Scientist: The target is the RRM domain of Drosophila melanogaster Painting of fourth: CSLYVGNIPFNMTTSAIKAYFANAMRVDIGVLKREKRARYAFVRYASPDQTMEAFKELVDSPLNSRTLTVRYRRL

The starting 74-residue minibinder is: SLEEIRQELEDDARDALQMLINNGASEDEAKYMTRMMIDDQLALIAEDDGYNYRASLSYDADTGETIVEAERIN

Where do they meet?

Colleague: Two binder helices cover the target's sheet around Y4, Y40 and F42, reaching basic loops at K33, R34 and R73. All structures and outcomes here are computed predictions, not assay measurements.

Scientist: Take M19→W with D40→Y. M19 packs against target D28, I29, Y40 and F42; D40 touches target Y4, hydrogen-bonds to T69 and pairs with R71.

Colleague: This mutant is predicted to be severely damaging. No reliable pose emerges; added bulk or lost charge could be responsible.

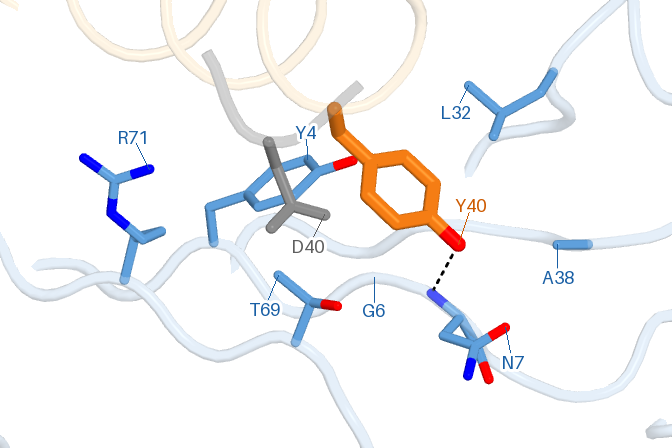
D40→Y near target Y4, T69 and R71, with the old side chain gray, the new orange and target residues blue. In every panel, a dashed line is a polar contact in that particular model; the discussion ignores those that don't recur across predictions.

Scientist: What about M36→L and L44→Q? In helix 2, M36 contacts target Y4, R71 and Y72, while L44 grazes T69.

Colleague: The pair is predicted to be advantageous and becomes the parent. L36 keeps target R71 and Y72, Q44 brushes N7, and binder D28 gains a salt bridge to R73. Leucine may seat the helix better, though neither replacement is isolated.

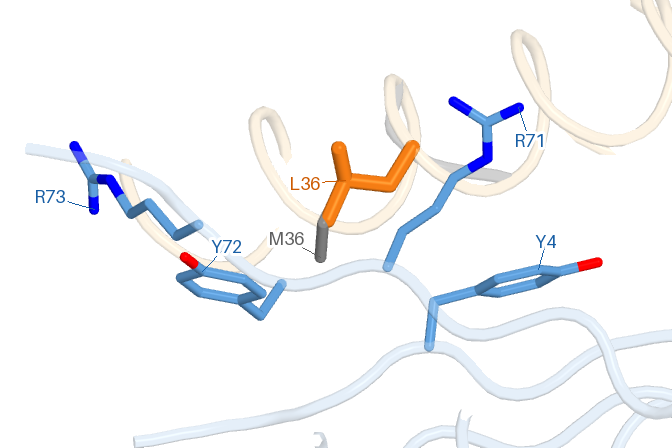
M36→L beside target Y4, R71 and Y72.

Scientist: And Q7→E with Y32→E? Q7 has no lasting partner; Y32 rests on target R73.

Colleague: They are predicted to be tolerated, with no gain, so the parent stays. E7 remains free. E32 bridges to target R73 while binder D28 lets go, perhaps just trading one ion pair for another.

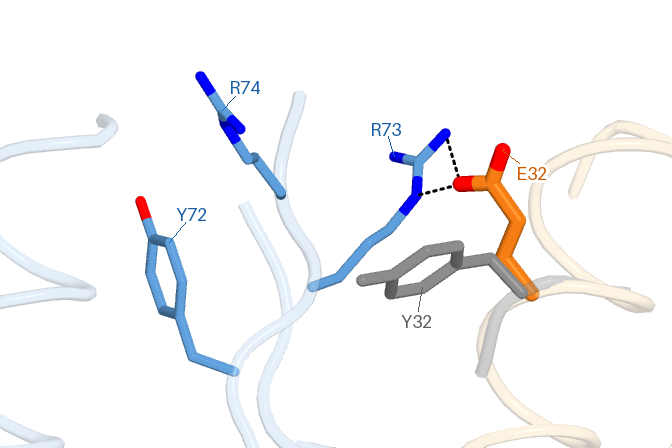
Y32→E near target R73 and R74.

Scientist: Consider D11→E and D49→S. D11, in helix 1, touches target K33; D49, in helix 2, forms a salt bridge with R34.

Colleague: This combination is predicted to be advantageous, and both replacements enter the parent. E11 still touches target K33, while S49 has no lasting partner. Glutamate's longer reach might help, but the contacts don't explain the gain.

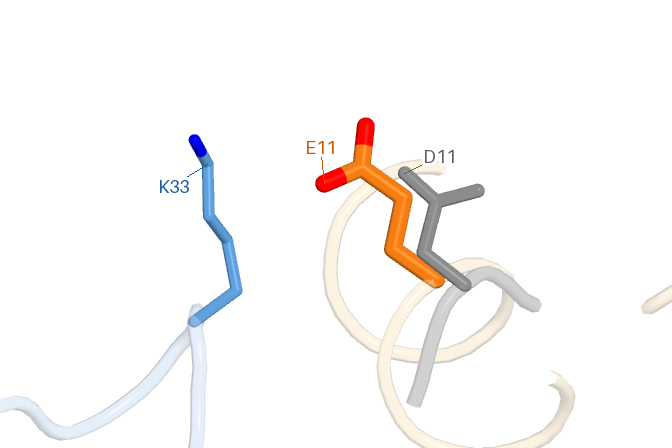
D11→E beside target K33.

Scientist: How do Q41→R and I73→V fare? Q41 touches target L32 and hydrogen-bonds to R34; I73 is in a binder loop without a steady partner.

Colleague: The mutant is predicted to be tolerated, leaving the parent unchanged. R41 contacts target L32 and E35, and V73 stays free. The hydrogen bond to R34 looks dispensable.

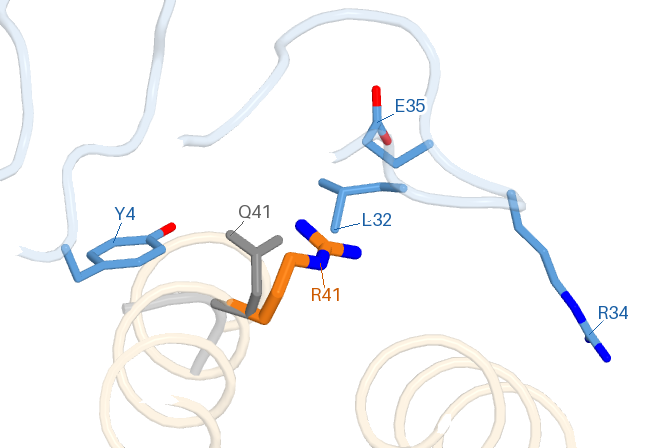
Q41→R near target L32, R34 and E35.

Scientist: Suppose L20→A accompanies D40→L. L20 contacts target F42; D40 now hydrogen-bonds to both Y4 and T69 while pairing with R71.

Colleague: That is predicted to be highly damaging. A20 still reaches target F42 and L40 touches Y4 and T69, but leucine supplies neither hydrogen bonds nor charge. That loss probably matters, as may alanine's smaller surface.

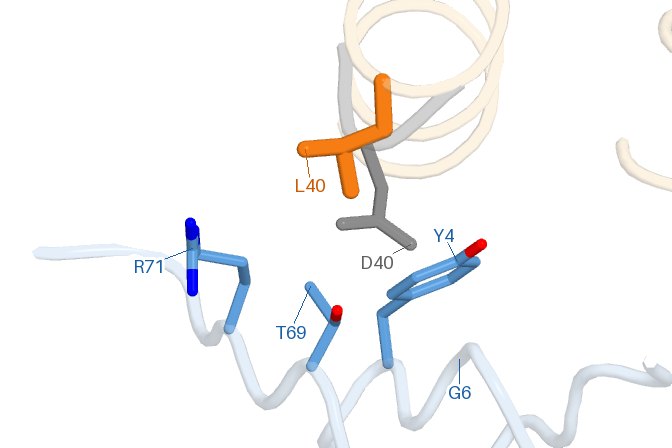
D40→L among target Y4, T69 and R71.

Scientist: What of E8→L with E29→M? E8 lies against target K33 and R34; E29 hydrogen-bonds to S2 and pairs with R73.

Colleague: Together they are predicted to be damaging. L8 keeps both neighbours, but M29 disengages. Removing acids beside basic loops plausibly costs attraction.

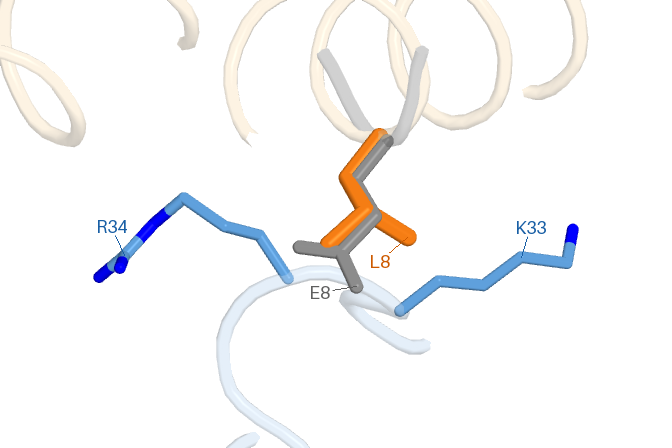
E8→L beside target K33 and R34.

Scientist: Take L36→D and I45→W. L36 sits on target R71 and Y72, and I45 on R34.

Colleague: The result is predicted to be severely damaging. D36 pairs with target R73, but binder D28 and E29 lose their bridges to it, and W45 only skims R34. The new acid may compete with its neighbours where a nonpolar residue fits better.

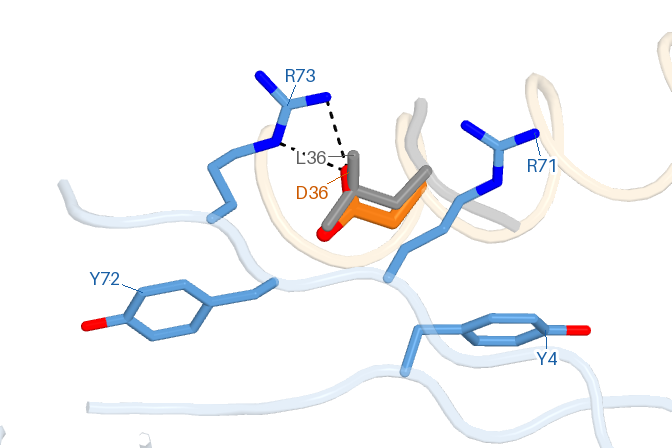
L36→D near target Y4, R71 and R73.

Scientist: And Y32→Q with M33→V? Y32 contacts target R73 and hydrogen-bonds to R74's backbone; M33 spans S2, L3, Y4 and F42.

Colleague: These are predicted to be very damaging. Q32 just grazes target L75, and V33 retains only F42. Since an earlier mutant does without the tyrosine, valine's short reach is the likelier cause, though glutamine also lacks glutamate's charge.

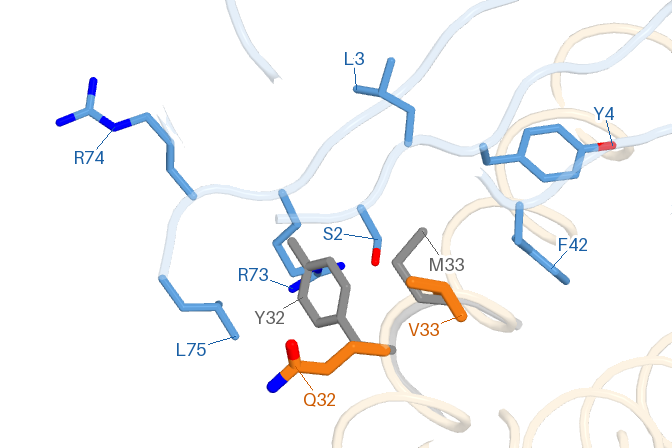
M33→V and Y32→Q near target Y4, F42 and R73.

Scientist: How about M19→E and M37→G? M19 covers target D28, I29, Y40 and F42; M37 contacts Y4 and F42.

Colleague: This pair is predicted to be severely damaging, and no dependable pose results. Glutamate would put charge beside target D28, while glycine would remove aromatic packing and could loosen the helix.

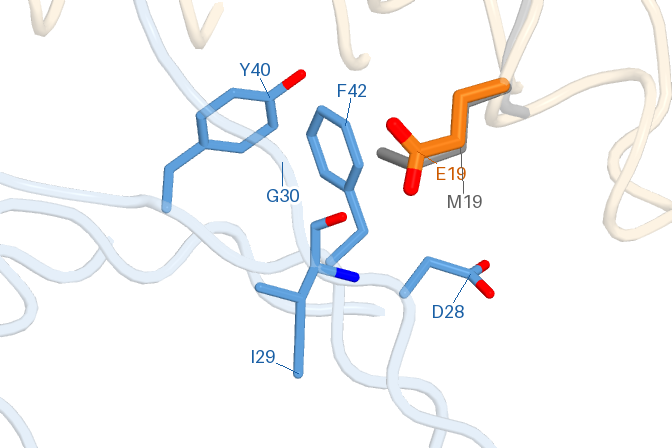
M19→E laid onto the parent's pose near target D28, Y40 and F42.

Scientist: What if D40→Y joins I45→W? D40 bonds to target Y4, T69 and R71; I45 touches R34.

Colleague: The mutant is predicted to be strongly damaging. Binder Y40 touches target Y4 and T69, and W45 touches R34, but the aspartate's polar bonds vanish. Packing apparently cannot substitute, although tryptophan may share the blame.

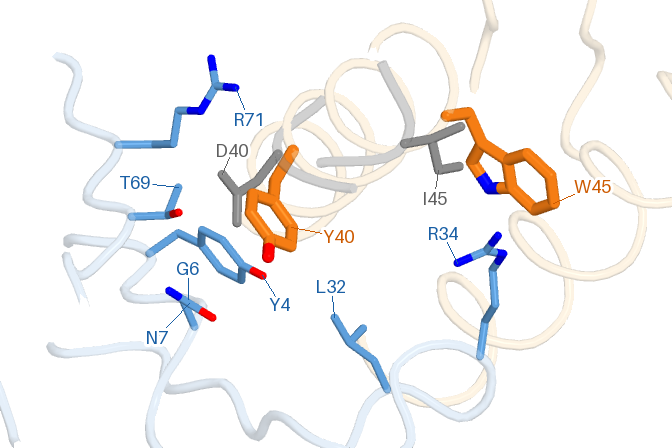
D40→Y and I45→W near target Y4, R34, T69 and R71.

Scientist: Consider E29→Q with Q41→F. E29 engages target S2 and R73; Q41 engages L32 and R34.

Colleague: They are predicted to be highly damaging. Q29 loses its partners, and F41 touches only target R34. As with methionine, position 29 seems to miss its charge; phenylalanine may add to the cost.

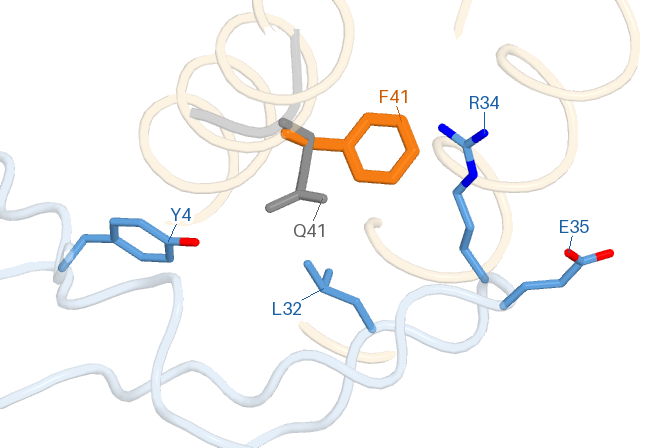
Q41→F near target L32 and R34.

Scientist: And I45→G with D48→P? I45 leans on target R34, which D48 only brushes.

Colleague: This is predicted to be damaging. Neither new residue holds onto the target, and both tend to destabilize helices, so the end of helix 2 may fray.

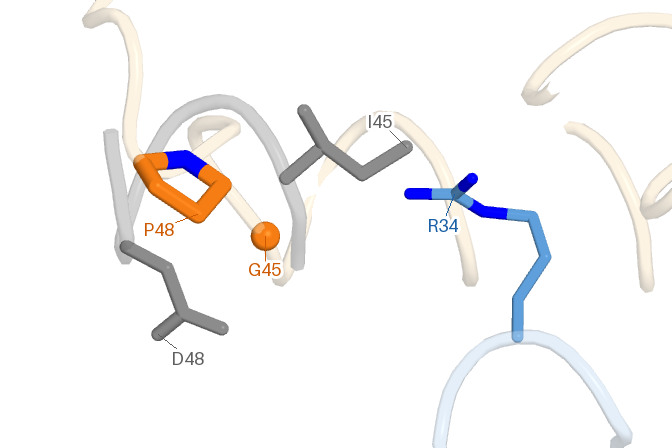
I45→G and D48→P near target R34.

Scientist: What about E11→Q and D40→N? E11 touches target K33; D40 bonds to Y4, T69 and R71.

Colleague: The amides are predicted to be severely damaging. Q11 keeps target K33 and N40 still hydrogen-bonds to T69, but the R71 salt bridge and Y4 hydrogen bond go. Asparagine nearly matches aspartate's shape, suggesting that charge matters, although position 11 is neutralized too.

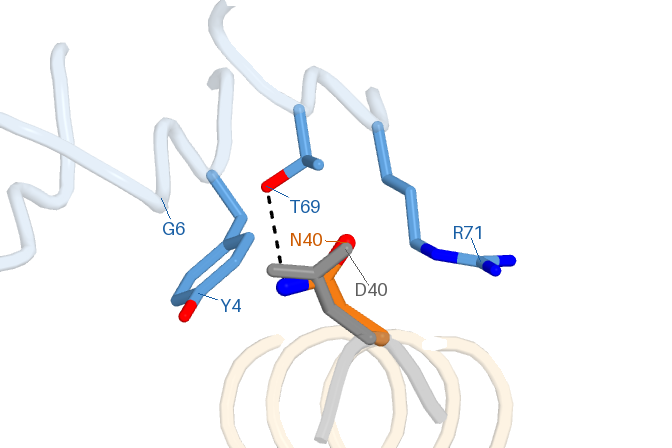
D40→N among target Y4, T69 and R71.

Scientist: Take E8→K with I45→T. Both old residues touch target R34, and E8 also touches K33.

Colleague: The pairing is predicted to be damaging. K8 keeps those contacts and T45 adds a hydrogen bond to target R34, but lysine probably repels this basic loop.

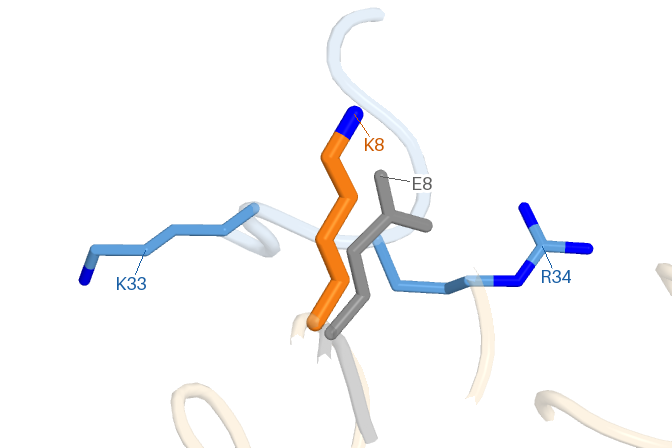
E8→K beside target K33 and R34.

Scientist: And E8→D with M37→F? E8 meets target K33 and R34; M37 meets Y4 and F42.

Colleague: These replacements are predicted to be damaging. D8 pairs with target R34 but leaves K33, and F37 additionally reaches L32 and Y40. Binder D12 loses its hold on target L32 and K33, so either replacement may displace that loop.

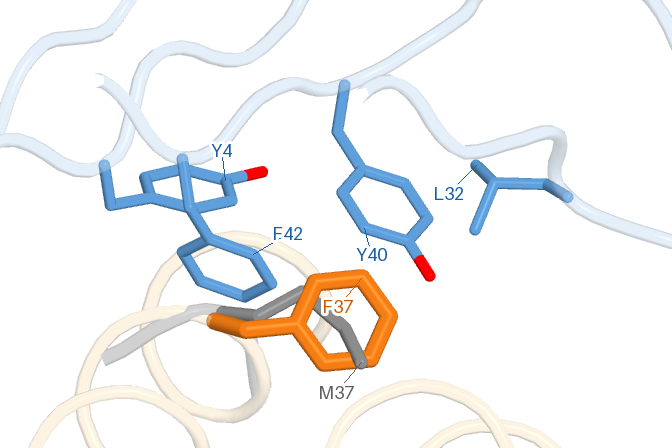
M37→F among target Y4, L32, Y40 and F42.

Scientist: Which design comes out best?

Colleague: The parent carrying M36→L, L44→Q, D11→E and D49→S, predicted to be far better than the start, with a confidently modelled interface: SLEEIRQELEEDARDALQMLINNGASEDEAKYMTRLMIDDQLAQIAEDSGYNYRASLSYDADTGETIVEAERIN

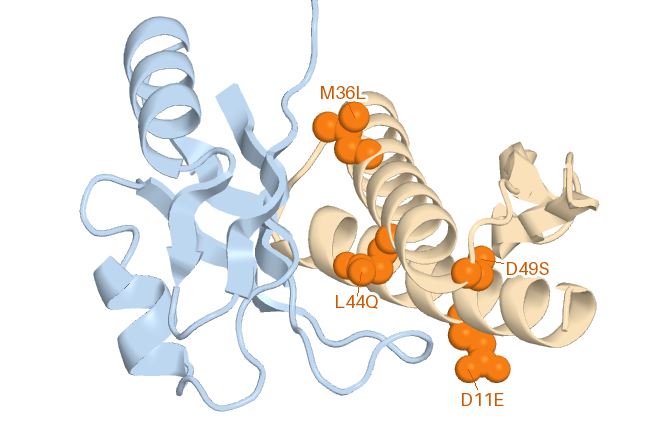
The final complex, target pale blue and binder pale orange, with side chains that differ from the start as orange spheres.

Scientist: So what does this target want?

Colleague: The predictions favor a nonpolar centre edged with acids, though paired replacements leave individual contributions uncertain. Binder M19, L20, M33 and M37 cover the target's aromatic sheet, with methionine supplying flexible reach, while L36 and I45 pack against arginines.

Binder D40 has the strongest case: every mutant replacing it loses the bridge to target R71 and is predicted to be severely damaging. The predictions also favor keeping E29 for target S2 and R73, and E8, E11 and D12 along the K33 loop. Positions 32 and 41 accept some charged alternatives.

They argue against neutralizing those edge acids, placing lysine at position 8, charging, shrinking or enlarging the central residues, and putting glycine or proline in helix 2. An added salt bridge alone is no guarantee of better predicted binding.